# Fitting a nanobody to a bacterial formyltransferase

A glycine-rich loop gives a binder little to hold except backbone. On bacterial phosphoribosylglycinamide formyltransferase, an enzyme of purine synthesis, one such loop lay among helices bearing an exposed phenylalanine and many charged and polar side chains. The chemical problem was to cover this mixed surface while compensating polar groups for the water they would lose.

The target sequence: MSKKIRLAVFVSGGGTNLQTIIDACAANEINAEVAFVLSSRKKAFAIERAKKAGINYAVYSPKKYNSSQEFSEAIMAELQKHNIDLVVLAGFMSILSPDFIKKYANRIMNTHPSLLPSFGGKGCYGIRVHQRVLEYGVKCTGATIMFINENVDTGPIILQEAIPVLNDDSAESLQQRVLKLEHNLYKKAIGLFADNRLKIEGRVVKILPKNEGDCNND

The starting nanobody: QVQLQESGGGLVQAGGSLRLSCAASEHTSSIIAMGWFRQAPGKEREFVAAIELLFDFTYYADSVKGRFTISRDNAKRTQYLQMSSLKPEDTAVYYCAAATSDVNPGEPEDMRYWGQGTQVTVSS

Structure prediction before any mutation:
Amino acid sequence: MSKKIRLAVFVSGGGTNLQTIIDACAANEINAEVAFVLSSRKKAFAIERAKKAGINYAVYSPKKYNSSQEFSEAIMAELQKHNIDLVVLAGFMSILSPDFIKKYANRIMNTHPSLLPSFGGKGCYGIRVHQRVLEYGVKCTGATIMFINENVDTGPIILQEAIPVLNDDSAESLQQRVLKLEHNLYKKAIGLFADNRLKIEGRVVKILPKNEGDCNND
Amino acid sequence: QVQLQESGGGLVQAGGSLRLSCAASEHTSSIIAMGWFRQAPGKEREFVAAIELLFDFTYYADSVKGRFTISRDNAKRTQYLQMSSLKPEDTAVYYCAAATSDVNPGEPEDMRYWGQGTQVTVSS
Repeated sequence: MSKKIRLAVFVSGGGTNLQTIIDACAANEINAEVAFVLSSRKKAFAIERAKKAGINYAVYSPKKYNSSQEFSEAIMAELQKHNIDLVVLAGFMSILSPDFIKKYANRIMNTHPSLLPSFGGKGCYGIRVHQRVLEYGVKCTGATIMFINENVDTGPIILQEAIPVLNDDSAESLQQRVLKLEHNLYKKAIGLFADNRLKIEGRVVKILPKNEGDCNND
Repeated sequence: QVQLQESGGGLVQAGGSLRLSCAASEHTSSIIAMGWFRQAPGKEREFVAAIELLFDFTYYADSVKGRFTISRDNAKRTQYLQMSSLKPEDTAVYYCAAATSDVNPGEPEDMRYWGQGTQVTVSS
């Protein structure tokens, strides 16, 4: 049995993705543990999820730093204390420096509530993604899990799944259907990383076959 | 358009209990959290309690933790705030609110829908 990888989960808000990951780890659905929760906001609901689960947490407010570089330096120092294998962005609304991204190269994941490259980039977050989907009139949308590079929403894609846009969808109903898809895909992507089943070749992430010698892996 | 209607406010003596209700005008799956805020005269609106509906996760302001309980009845599209051991400091207008995205429902600016408020007065 392989050693559990250690996750740092970064949040700014309610943290339903964090809760999905906590539950999946506790149920042994993925070979990982949430070792640390970092919030960019003091009053984020996600902090209470960490407290109730007995997970180490801290608040790092970007407003208290002179630059994204200083902010990211403080975070890197914190993460070194916790032996982090994978950084998981889960509703994290702050910019990480190029030095941070380089230090954790190929070890930072995020989710986006569209089929990237469609409806990504600056200004496309939260409900605005779904509003833009409906305004354009596309018939399919979905969710994307990707690694992070220095450019917004442009890192190598790990998993992607489409769902139909329904005639009677509102931005809110579509958001809820996509959020459920995001939760499912995110725990799958983290599981694949934990099992060493992701191979990055340039911009392409290949999913390697499961080890046949691990017959009791549920 | 979702509208929220509070009820159950009133006058109560210190140490007493009240139960506030918040009914939604229509059922919508897009609401992911509901909560309560309060505002005393001359003060800013402050967070009281919230329930996140995907995991039934509850959260309370420190000032009310252990005394107030938030709950819901999905069939009636209603949430409740059970208030016990009331203090004069709990006197305020209480507002029901709802959020439609995975933001921080403890922040008033993150709430999508608001009720009109119900007065709670706790006498000593």

All structures and binding outcomes here were computed, and none was measured. Residues are numbered sequentially along each chain, without an antibody numbering scheme. Mutations were always in the nanobody, and each mutant was compared with the baseline, the best design up to that point.

Mutant 1. Three mutations came together: A to I at position 50, E to H at position 52 and N to V at position 104. A50 had rested against the target's F45, while E52 touched T16 and formed a salt bridge with R49. N104 lay against G13 and A44 and hydrogen-bonded to the backbone of K43 and F45. Predicted binding was far weaker, and no reliable bound structure emerged. Crowding, a lost charge pair or lost hydrogen bonds could each have contributed.

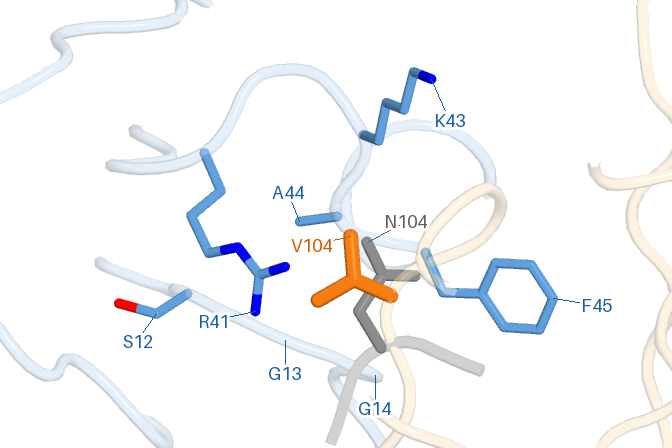
N to V at position 104, overlaid on the baseline pose near target G13, K43, A44 and F45, with the old side chain gray, the new one orange and target residues blue. Dashes in these pictures mark polar contacts in a single prediction; only those that persist from model to model count as bonds in the text.

Mutant 2. The mutation was F to Y at position 57 in CDR2, where the ring had lain against the target's E48, R49 and K52. Predicted affinity fell sharply, and the nanobody could not be placed with confidence. Charged side chains have greasy stems, and phenylalanine probably rested on these in a way that left little tolerance for an added hydroxyl.

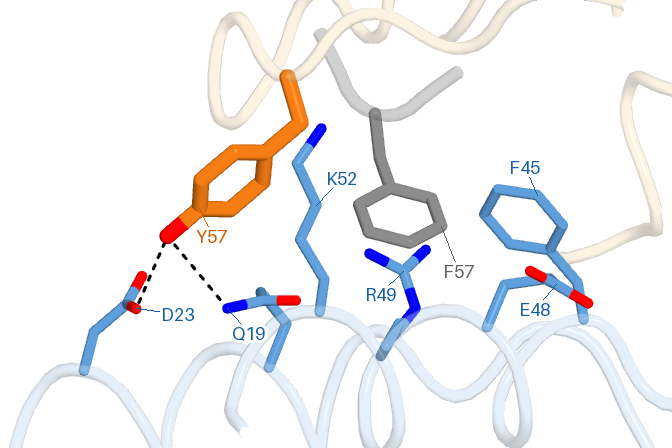
F to Y at position 57, with target E48, R49 and K52.

Mutant 3. This mutant combined E to D at position 52, F to K at position 57 and D to P at position 102. E52 had paired with target R49, F57 had covered the neighboring helix surface, and D102 had touched G14 and hydrogen-bonded to G15 and T16. The result was a large predicted loss, with no dependable pose. Shortening an acid, replacing a ring with a charge and removing a carboxylate were all plausible causes, and their effects could not be separated.

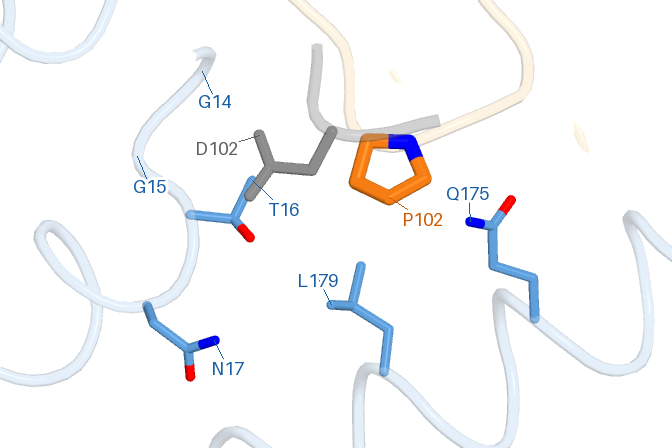
D to P at position 102, with target G14, G15, T16 and N17.

Mutant 4. Next came V to A at position 103 in CDR3, a residue that had made a backbone-to-backbone hydrogen bond with the target's G14. Predicted binding was essentially unchanged. Alanine kept that bond, and the nanobody's D102 added another to G14. A contact made through the main chain apparently had little need of valine's branches.

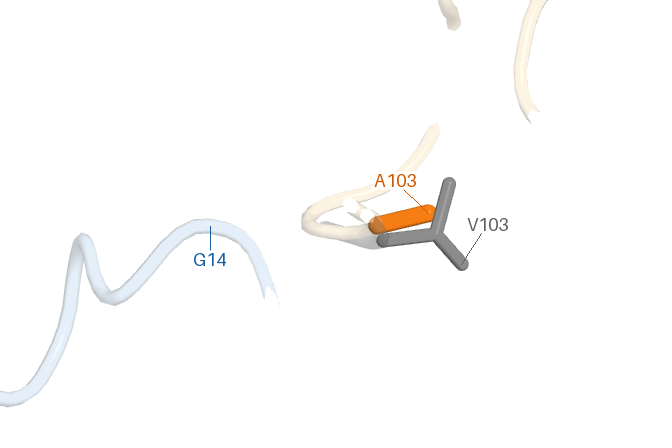
V to A at position 103, with target G14.

Mutant 5. In CDR2, the mutation was T to M at position 58, whose backbone had hydrogen-bonded to the target's K52. Predicted affinity held about level. Methionine made no lasting contact with the target, which suggested that this bond had contributed little.

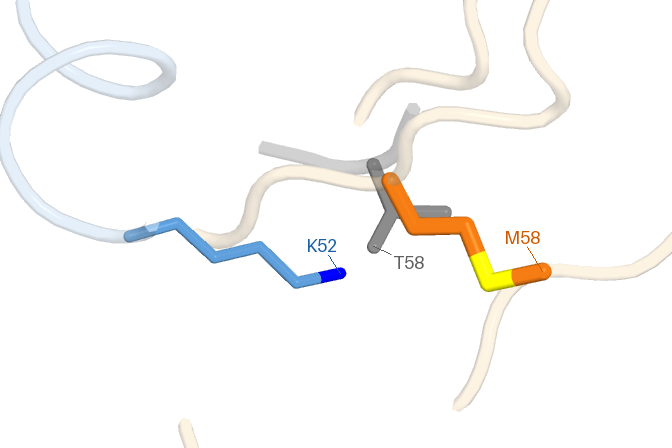
T to M at position 58, with target K52.

Mutant 6. An isomer swap, L to I at position 54, altered a CDR2 residue that had leaned on the target's T16. It was predicted to stabilize the complex, and I54 joined the baseline. Isoleucine retained T16 and also reached H183. Moving the branch probably let the same amount of hydrocarbon fit between the two helical residues more closely.

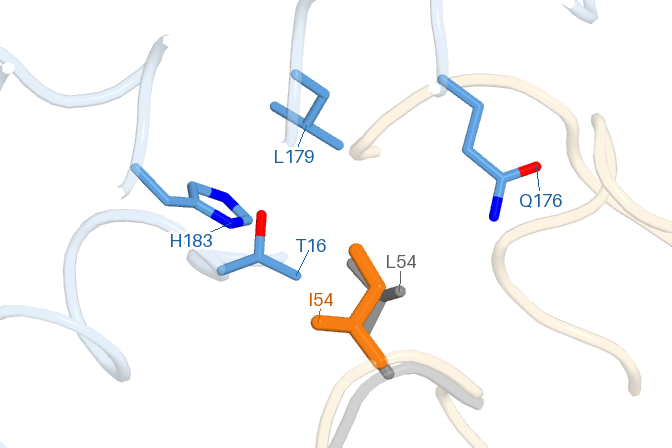
L to I at position 54, with target T16, Q176, L179 and H183.

Mutant 7. The sole mutation was D to S at position 102. This CDR3 aspartate had nestled against target G14 and T16, hydrogen-bonding to the backbone of G14, G15 and T16 and to the T16 side chain. Predicted binding became much weaker, and no trustworthy pose remained. Where a loop enters a helix, exposed backbone NH groups often form a good site for an anion. A short, neutral serine probably could not replace the carboxylate there.

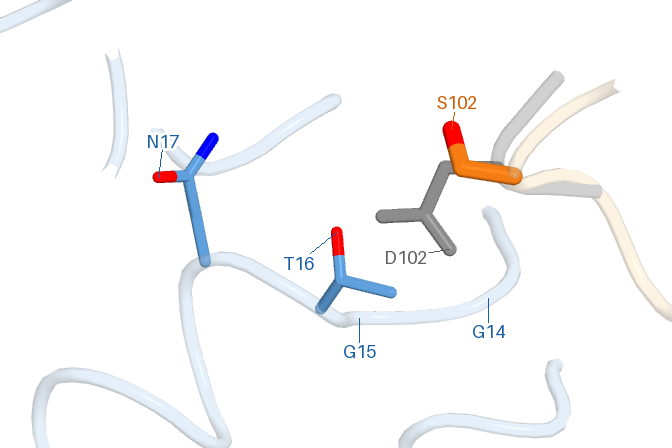
D to S at position 102, with target G14, G15, T16 and N17.

Mutant 8. The mutation F to N at position 55 replaced a CDR2 ring that had spanned the target's T16, Q19 and T20. This was predicted to destabilize the complex severely, leaving its geometry uncertain. Although those target residues are polar, their methyl and methylene groups can support a broad ring, and a small amide probably covered them poorly.

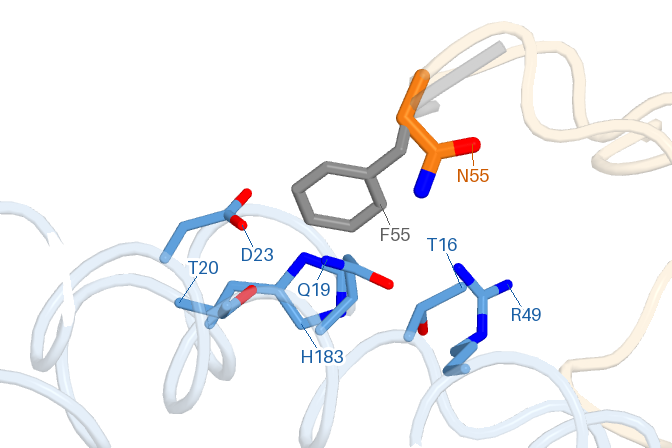
F to N at position 55, overlaid on the baseline pose beside target T16, Q19 and T20.

Mutant 9. A charge was removed by D to N at position 110, where the CDR3 aspartate had formed a salt bridge with the target's R41. Predicted affinity rose, and N110 was carried forward. The asparagine had no persistent target contact. Elsewhere, the nanobody's S101 gained a hydrogen bond to Q175, while its V103 lost the bond to G14. The loop may have settled differently, but these contacts did not clearly explain the gain.

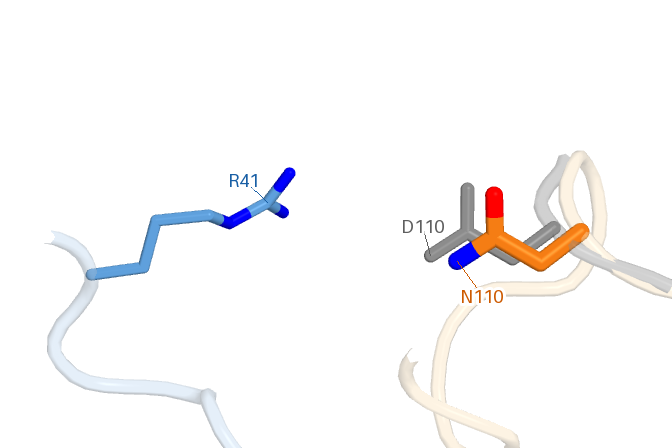
D to N at position 110, with target R41.

Mutant 10. With N to G at position 104, CDR3 gave up a side chain that, in the current baseline, rested on the target's A44. Predicted binding was weaker. Glycine only grazed G13, G14 and F45, and new contacts from the nanobody's D102 to G14 and E107 to K43 did not compensate. The likely costs were unfilled space and a floppier loop.

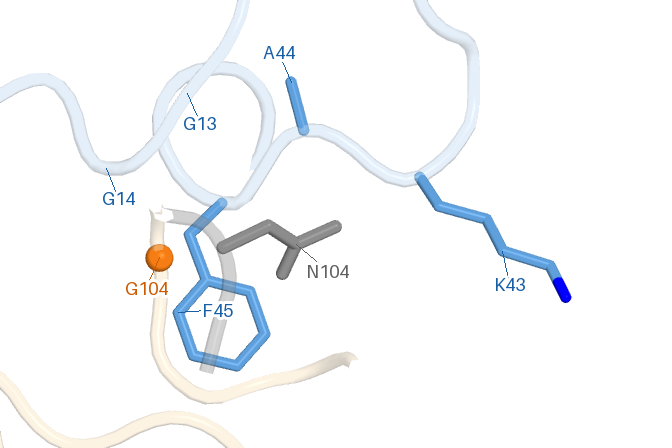
N to G at position 104, with target G13, G14, K43, A44 and F45.

Mutant 11. The mutations were Y to M at position 59, D to T at position 102 and P to Y at position 105. Y59 had touched target F45 and E48, D102 had bonded to G15 and T16, and P105 had lain against F45. Predicted affinity dropped steeply. M59 and Y105 kept the same partners, but T102 traded the hydrogen-bond network for contact with L179, and the nanobody's S101 lost its bond to Q175. Losing the aspartate was a likely cause, given mutant 7, though the other mutations may have contributed.

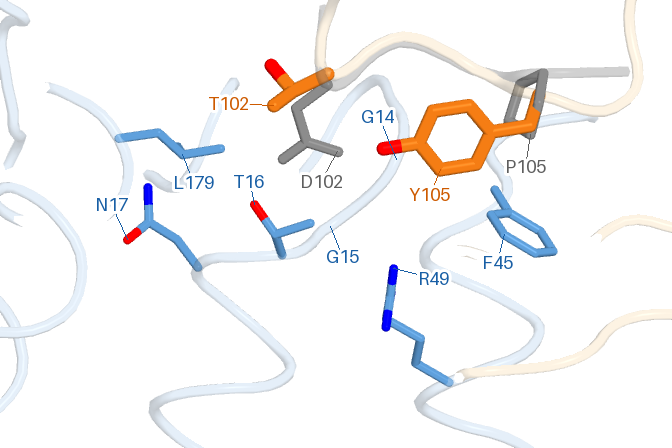
D to T at position 102 and P to Y at position 105, with target G14, G15, T16, F45 and L179.

Mutant 12. In CDR1, I to L at position 32 changed a residue that by now only brushed the target's Q176. There was no clear predicted gain or loss, so isoleucine stayed. Leucine sat more fully against Q176, the nanobody's D102 gained a backbone bond to G14, and its E107 paired with K43. Either isomer seemed adequate here, despite the extra contacts.

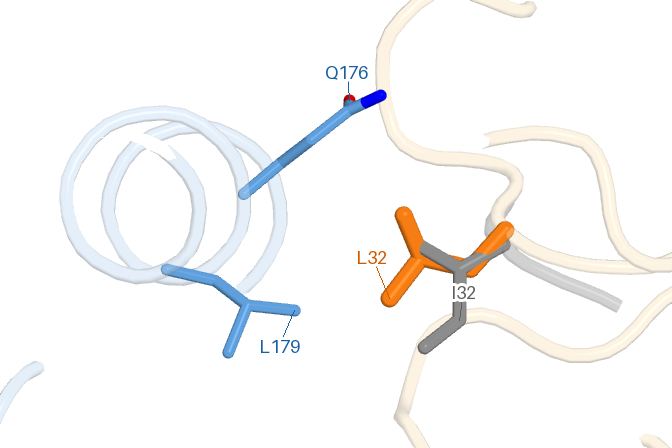
I to L at position 32, with target Q176 and L179.

Mutant 13. The mutation F to D at position 57 put an acid where the ring had met the target's E48, R49 and K52. A large predicted loss followed, without a convincing bound structure. Two nearby positive charges were evidently not enough to favor aspartate. As with tyrosine, the result suggested a preference for a wholly nonpolar ring, and repulsion from E48 may have added to the cost.

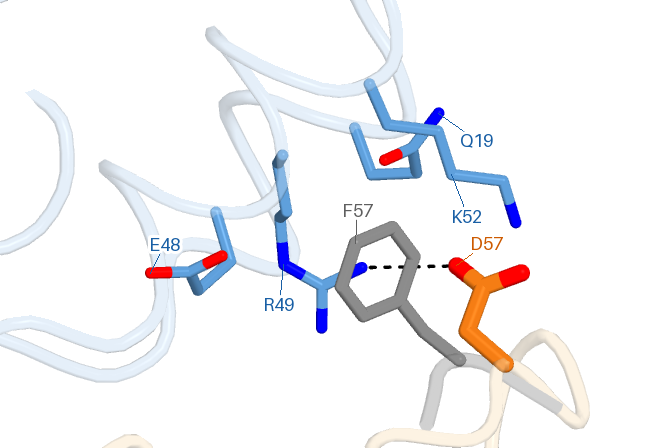
F to D at position 57, with target E48, R49 and K52.

Mutant 14. This mutant carried S to P at position 29, S to G at position 30 and V to S at position 103. S29 had skimmed target Q176, S30 had touched E172 and bonded to Q176 through its backbone, and V103 had only grazed G14. Predicted binding was stronger, and all three were kept. The new contacts were light: P29 with S170, E172 and S173, G30 with E172, S173 and Q176, and S103 with G13 and G14. The nanobody's D102 regained its backbone bond to G14. Proline and glycine may have favored a better CDR1 shape, but no mutation could be credited individually.

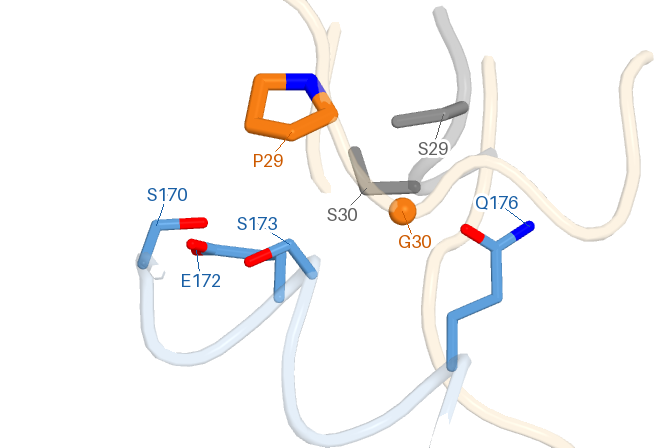
S to P at position 29 and S to G at position 30, with target S170, E172, S173 and Q176.

Mutant 14 was the best design overall, with a confidently modelled interface and far stronger predicted binding than the start. It carried P29, G30, I54, S103 and N110.

Its sequence: QVQLQESGGGLVQAGGSLRLSCAASEHTPGIIAMGWFRQAPGKEREFVAAIELIFDFTYYADSVKGRFTISRDNAKRTQYLQMSSLKPEDTAVYYCAAATSDSNPGEPENMRYWGQGTQVTVSS

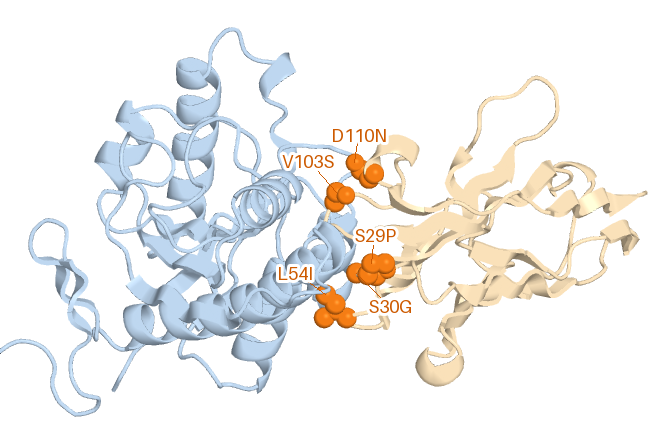
The final complex, with the target pale blue, the nanobody pale orange and side chains that differ from the start as orange spheres.

For this target, the predictions favored an aspartate at nanobody position 102, bonded where the glycine loop enters the helix at T16. They also favored nonpolar cover from CDR2: isoleucine at 54 against T16 and H183, phenylalanine at 55 across T16, Q19 and T20, and phenylalanine at 57 along E48, R49 and K52. Asparagine was preferred to glycine at 104, where it finally bonded to the target's S12 and F45 backbone.

The nanobody's F47, Y59 and P105 surrounded target F45, and its E52, E107 and R112 paired with R49, R41 and E172, although none was tested alone. Positions 32, 58 and 103 tolerated the substitutions tried, and 110 did better with a neutral amide. The predictions argued against removing the carboxylate at 102, making either CDR2 ring position polar, or assuming that an extra contact or salt bridge must help.